The target is the Cthe-2314-like HEPN domain-containing protein from Nitrobacteraceae.

Target sequence: MTVAGNPEWKDACAVIGEIALLYTALDHQVNHIVIEVMSLAPSPLLEPVVATLDTRQKIEMLKAHAKHIRQKDWKKAVQTHADRMERIARIRNAACHTPLVPKSKGGFEFAPAAASKLLKSITIIDREKYTSDRLTLEQVREAIPVAEKTLGGGENILDNFRKLRTEMARRKLISAK

Starting minibinder sequence: METIKEILKKMAELTRLIRKLLAEGDPSNREKIYSLFYKLRELNFKLKSSEEFQEIFDTIEKQ

A model of the two together, with the target as the first chain:
Amino acid sequence: MTVAGNPEWKDACAVIGEIALLYTALDHQVNHIVIEVMSLAPSPLLEPVVATLDTRQKIEMLKAHAKHIRQKDWKKAVQTHADRMERIARIRNAACHTPLVPKSKGGFEFAPAAASKLLKSITIIDREKYTSDRLTLEQVREAIPVAEKTLGGGENILDNFRKLRTEMARRKLISAK
Amino acid sequence: METIKEILKKMAELTRLIRKLLAEGDPSNREKIYSLFYKLRELNFKLKSSEEFQEIFDTIEKQ
Repeated sequence: MTVAGNPEWKDACAVIGEIALLYTALDHQVNHIVIEVMSLAPSPLLEPVVATLDTRQKIEMLKAHAKHIRQKDWKKAVQTHADRMERIARIRNAACHTPLVPKSKGGFEFAPAAASKLLKSITIIDREKYTSDRLTLEQVREAIPVAEKTLGGGENILDNFRKLRTEMARRKLISAK
Repeated sequence: METIKEILKKMAELTRLIRKLLAEGDPSNREKIYSLFYKLRELNFKLKSSEEFQEIFDTIEKQ
């Protein structure tokens, strides 16, 4: 089967590609957010350590830090960001690991989940629920503006914690470098 | 009770130790590096939750 020049294939690729690129930007950004939330004097050597953590570990770090932030607005901003990243990560992961197959009437849809994972989870498996929980291209499309907004929210968090670091340096509590 | 200056001094020491271990390039240091990184996280929890640190947050939000 050829998909070259098919506008519905190009549309599906554009949707999946956009969420994947936005997720990559979010995952890169969260490395810096963790560093700023955890450290008041950023070190280039801390970035390699944070970058080796998987996204779930980084989200958990943000949630843990939010519990200890006493300022209400900053606490809520960090918690909200972690929650949004978690949702976007799940959608991107599903979209990037579920094949697209042609529909009988034209267009493309995500295939059902792989049977091998179903067989490995036999004790908890609800076969009809499993097959009815299909990912849709519309769900991925709807996540794109959420991911864009989340990226902007992440920049606001970075700006605020950088102001905090600058104030700490002004008070001579940390090095200006 | 530790002051934020004392906590920050400990955090800087842990950061310097992590830097030293990374520069050695020895893969066997990986678990130690992560252990020190999680100690840094715990100190940061203590820092962020302190009353003294809350005043700094308030100053930034009011200005």

All structures and changes in binding described here come from computation, not from experiment.

## Trial 1: K62->F

Relative to the starting design, K62->F makes the minibinder a better predicted binder. K62, in the binder's C-terminal loop, has no stable partner, whereas phenylalanine rests against target D73, W74, A77, I157 and N160. The ring probably anchors the tail in this partly hydrophobic patch. The variant becomes the reference, the design on which further swaps are made and judged.

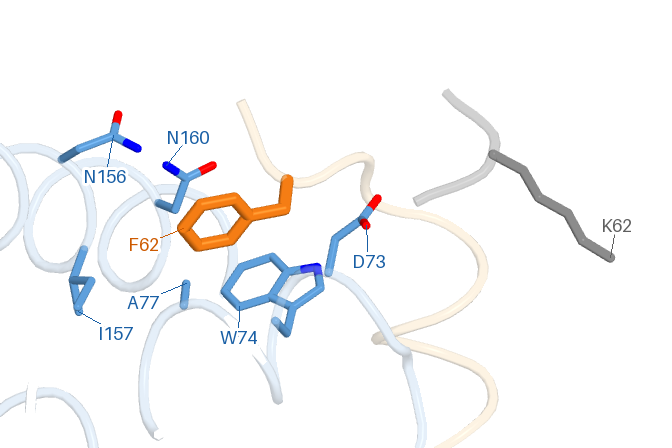
K62->F near target W74, A77, I157 and N160, with the old binder laid onto the new pose (old side chain gray, new orange, target residues blue). Only one of the repeated predictions is pictured each time, with dashes for its possible hydrogen bonds; the discussion ignores those that don't recur across predictions.

## Trial 2: N44->S

The modelled interaction benefits greatly from N44->S. In binder helix 2, both side chains touch target M38 and hydrogen-bond to H65, although serine gives up a bond to the M38 backbone. Nearby, binder K48 gains a hydrogen bond to target S39, and binder L40 meets target L40. The smaller residue may let the helix settle more snugly. This variant is the new reference.

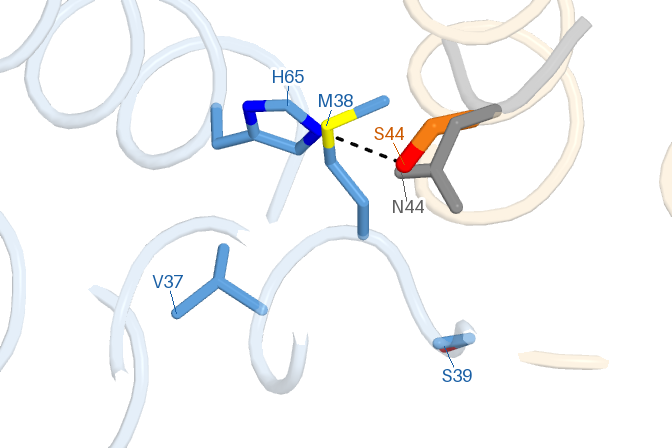
N44->S beside target V37, M38, S39 and H65.

## Trial 3: F57->M + I60->V

Given F57->M + I60->V, binding is expected to be essentially unaltered. In binder helix 3, methionine keeps the ring's contacts with target I69, Q71, W74 and L164 and adds F161. Valine, in the following loop, keeps isoleucine's neighbours, while a backbone hydrogen bond to target W74 shifts from binder position 60 to 57. The reference stands.

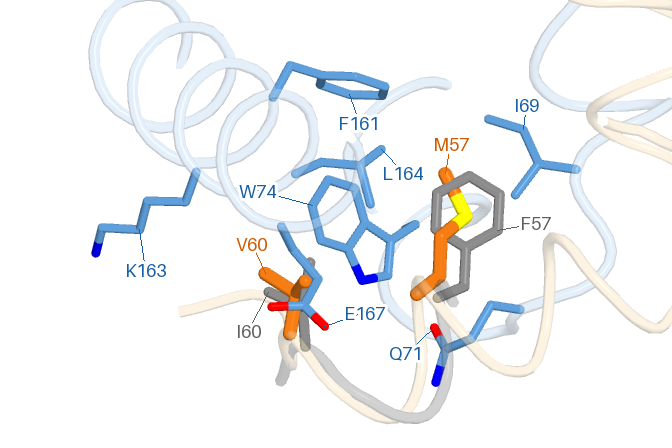
F57->M + I60->V among target I69, W74, F161, L164 and E167.

## Trial 4: F57->M

Compared with the reference, F57->M alone yields an equivalent predicted binder. Methionine again reaches target F161 as well as the ring's partners, suggesting that a flexible hydrophobic chain can replace an aromatic one here. The swap is not kept.

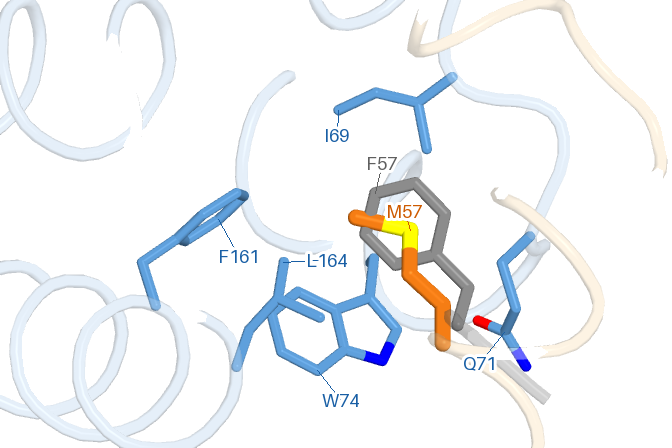
F57->M among target I69, Q71, W74, F161 and L164.

## Trial 5: K5->F + I18->V

The computed interaction is largely unaffected by K5->F + I18->V, both in binder helix 1. Phenylalanine lies against target L173, which lysine only grazes, while the shorter valine draws back from target L46. The gain and loss may cancel, or neither may matter much. The reference is unchanged.

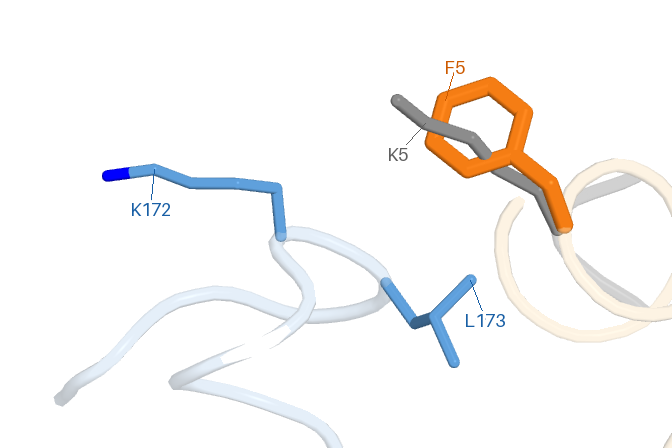
K5->F beside target K172 and L173.

## Trial 6: L8->E + R41->P

With L8->E + R41->P, expected binding is diminished. In binder helix 1, glutamate loses leucine's contacts with target M168 and L173 and puts a charge beside target L40 and I174. Proline trades target M61 for M38 and may strain binder helix 2. Either could be responsible, and both are dropped.

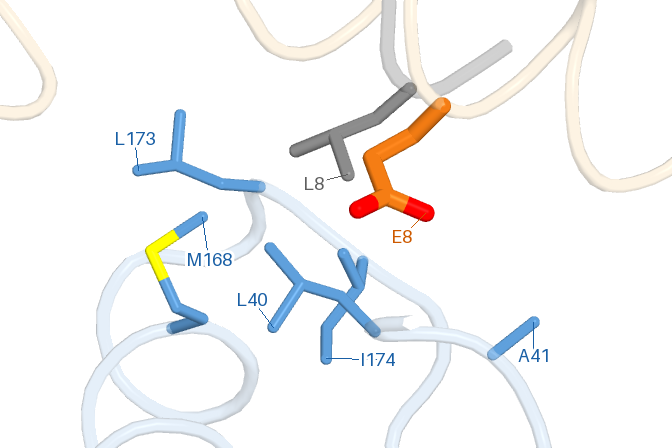
L8->E near target L40, M168, L173 and I174.

## Trial 7: L22->M + E51->L

L22->M + E51->L makes a better predicted binder than the reference. In binder helix 1, methionine adds target P48 to the existing L45 and V49 contacts, and binder R19 gains a hydrogen bond to target S43, although binder T15 and I18 leave target L46. In helix 3, leucine replaces a salt bridge to target R70 with packing against that residue. Neither swap can be credited alone, and both enter the reference.

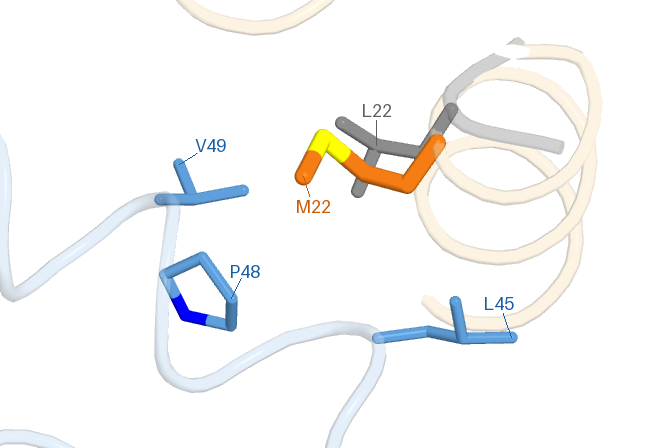
L22->M against target L45, P48 and V49.

## Trial 8: L8->M + L40->F

The modelled interaction suffers severely with L8->M + L40->F. Methionine loses target L173, and phenylalanine, in binder helix 2, keeps target M38 but loses target L40. Binder R19, M22 and A23 also give up contacts at target S43 and L45, so the altered side chains may displace helix 1. The pair is discarded.

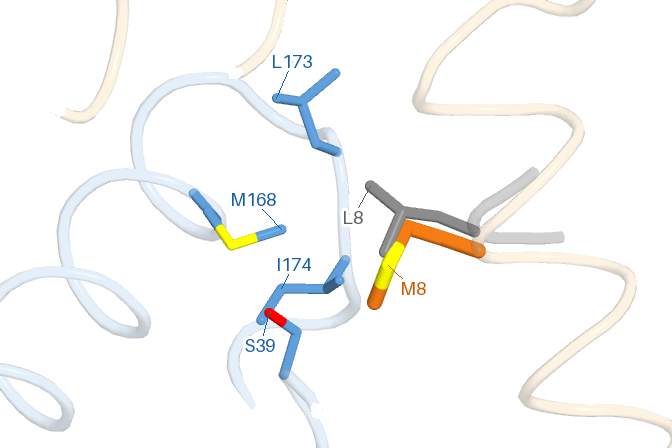
L8->M near target M168, L173 and I174.

## Trial 9: F37->H + K48->N

Given F37->H + K48->N, both in binder helix 2, weaker binding is expected. Phenylalanine sits among target M38, V49, V50 and M61, of which the more polar histidine retains only V49. Asparagine bonds to the target H65 backbone but loses lysine's hydrogen bonds to V37 and S39. Poorer hydrophobic burial and shorter reach are both plausible causes. The reference stays.

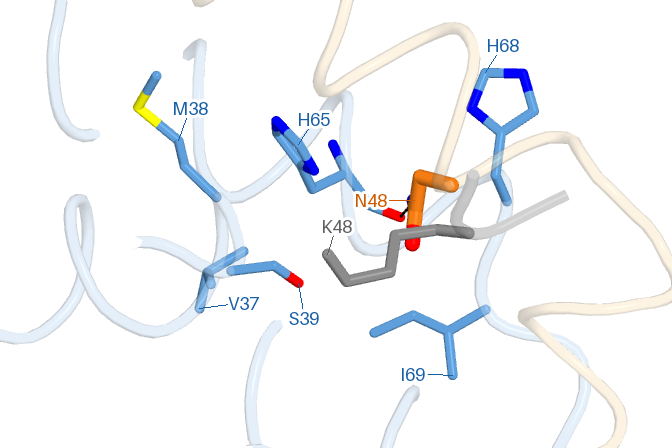
K48->N near target V37, S39, H65 and H68.

## Trial 10: Q54->Y + D58->Y

Q54->Y + D58->Y makes a far poorer predicted binder, one that cannot be placed reliably on the target. In helix 3 of the reference, Q54 hydrogen-bonds to the backbone of target R70 and Q71, while binder D58 only brushes Q71. Bulky rings may crowd this target loop, but there is no dependable structure to confirm it. Neither swap is kept.

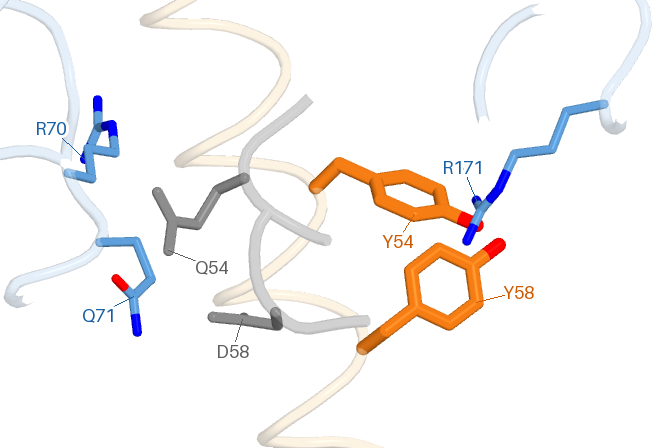
Q54->Y + D58->Y near target R70, Q71 and R171, with the variant laid onto the reference pose.

## Trial 11: Y34->M

The predicted interaction is about the same with Y34->M. In binder helix 2, methionine stays against target V49 but loses tyrosine's contact with L53 and its hydrogen bond to T52, which therefore seem dispensable. The reference retains tyrosine.

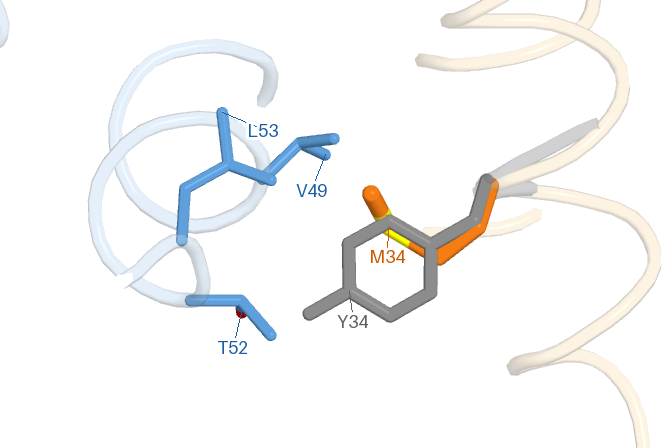
Y34->M beside target V49, T52 and L53.

## Trial 12: L47->F + F57->Q

With L47->F + F57->Q, expected binding hardly changes. In binder helix 2, leucine only skims target S39, whereas phenylalanine reaches M168. Glutamine keeps target Q71, W74 and L164 but loses the hydrophobic I69 and F161. One swap may offset the other, and neither is adopted.

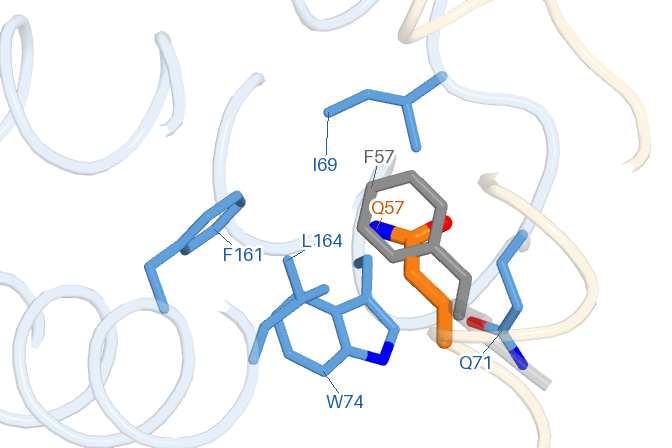
F57->Q among target I69, Q71, W74, F161 and L164.

## Trial 13: F62->T

Relative to the reference, F62->T gives a much poorer predicted binder, with no trustworthy placement. Threonine is presumably too small and polar to cover target W74, A77, I157 and N160 as the ring does. Phenylalanine stays.

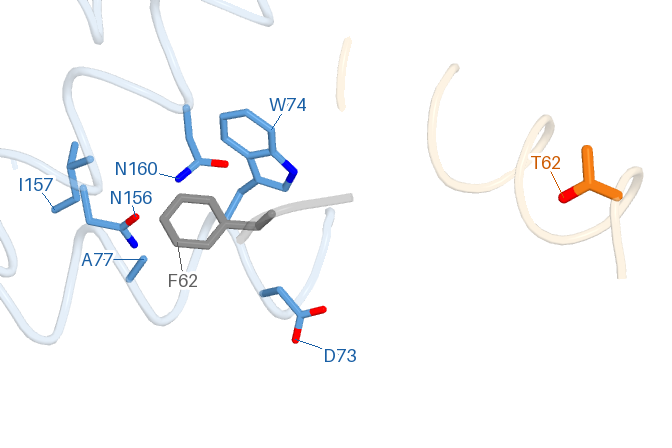
F62->T near target W74, A77, I157 and N160, with the variant superposed on the reference pose.

## Trial 14: R19->W + F45->Q

The computed interaction suffers heavily with R19->W + F45->Q, and the binding geometry becomes uncertain. In the reference, R19 of helix 1 bonds to target S43 and lies along L45, while F45 of helix 2 covers target A64, H65 and H68. Losing either set of contacts, or adding tryptophan's bulk, could explain the decline. Both swaps are set aside.

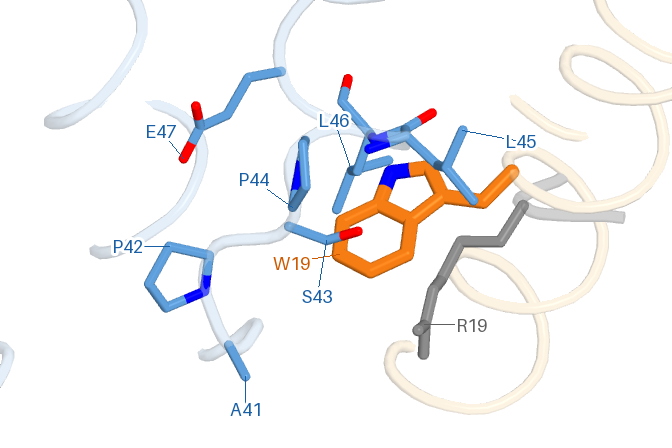
R19->W near target S43, P44 and L45, with the variant laid onto the reference pose.

## Trial 15: Q54->N

Given Q54->N, binding is expected to remain similar. The shorter amide still hydrogen-bonds to target Q71 but lets go of R70, and binder E55 loses its salt bridge to target R171. This polar network appears to tolerate some rearrangement. The reference keeps glutamine.

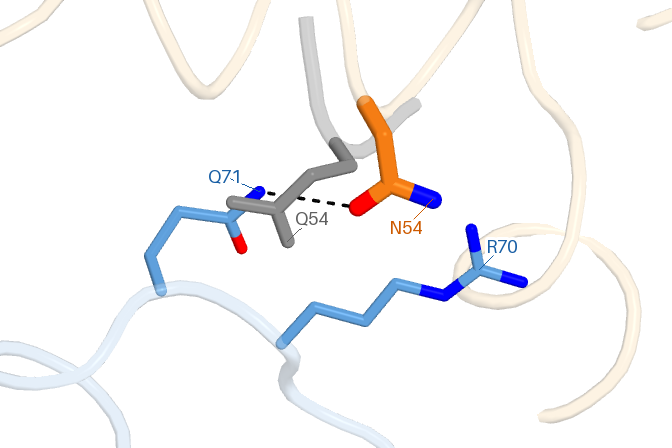
Q54->N beside target R70 and Q71.

## Trial 16: F62->N

F62->N makes a far poorer predicted binder, for which no reliable complex emerges. Like threonine, asparagine lacks the broad nonpolar face that phenylalanine offers target W74, A77 and I157, which supports a role for the ring as an anchor. The swap is dropped.

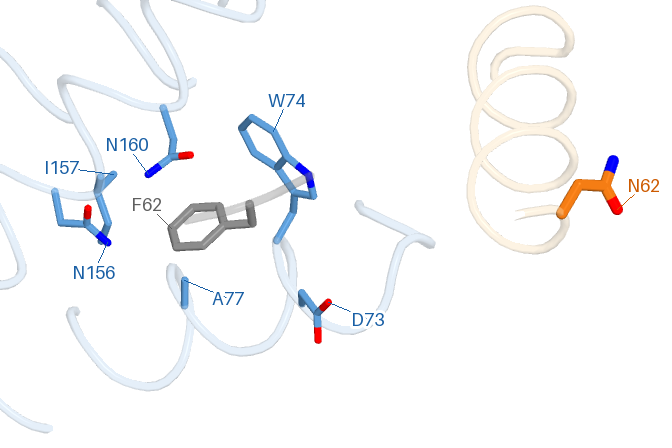
F62->N near target W74, A77, I157 and N160, with the variant superposed on the reference pose.

## Trial 17: F57->M

The modelled interaction is practically unaffected by F57->M, now made on the reference carrying M22 and L51. Both side chains touch target I69, Q71, W74, F161 and L164, so methionine appears to fill the same hydrophobic space. The reference is retained.

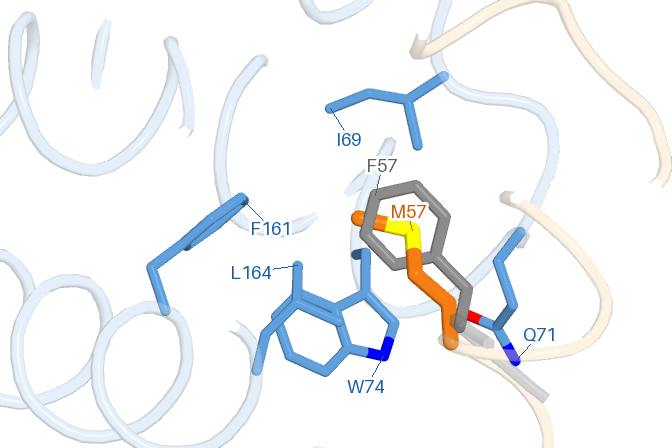
F57->M surrounded by target I69, Q71, W74, F161 and L164.

## Trial 18: E55->T

With E55->T, expected binding is sharply diminished and the binder's position is uncertain. Threonine cannot form glutamate's salt bridge to target R171, yet that bridge disappears without evident cost in trial 15, so contacts alone do not explain the result. The β-branched side chain may also destabilise binder helix 3. The swap is not kept.

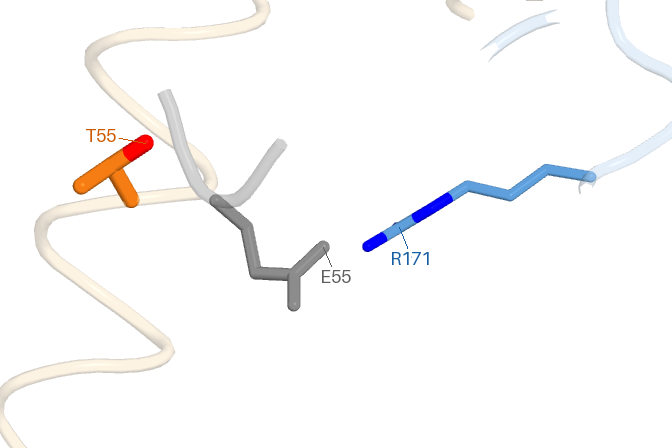
E55->T beside target R171, with the variant laid onto the reference pose.

## What the target wants from a binder

The best design is that of trial 7, which carries L22->M + N44->S + E51->L + K62->F and is predicted to bind far better than the start.

Final sequence: METIKEILKKMAELTRLIRKLMAEGDPSNREKIYSLFYKLRELSFKLKSSLEFQEIFDTIEFQ

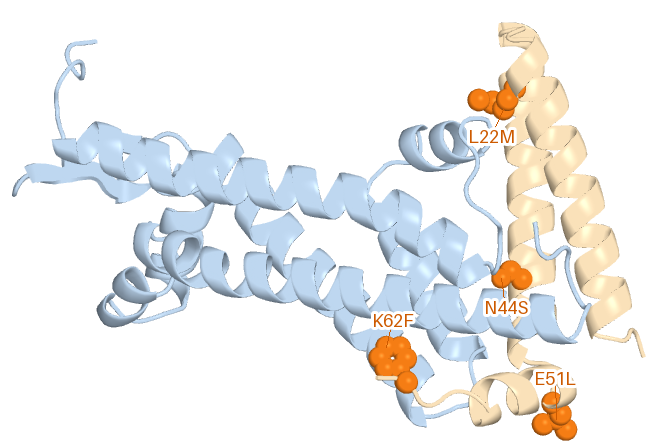
The final complex, with the target pale blue, the binder pale orange and the side chains changed from the start as orange spheres.

The predictions most clearly favor a large hydrophobic ring at binder position 62, against target W74, A77 and I157, and a small hydrogen-bonding serine at 44, beside target M38 and H65. They also favor binder M22 and L51, tested only together, against target P48 and R70 respectively, and glutamate over threonine at 55.

Paired swaps suggest, less firmly, keeping the binder's hydrophobic L8, F37, L40 and F45, its long hydrogen-bonding R19 and K48, and an amide at 54, where asparagine also serves. Binder positions 34 and 57 are more permissive, each accepting methionine in place of a ring.

The predictions disfavor small polar residues at binder position 62. They also go against the paired variants that bring a charge to 8, proline into helix 2, greater polarity to 37 or 45, or bulky aromatics to 19, 40, 54 and 58, although the share of each swap remains unresolved.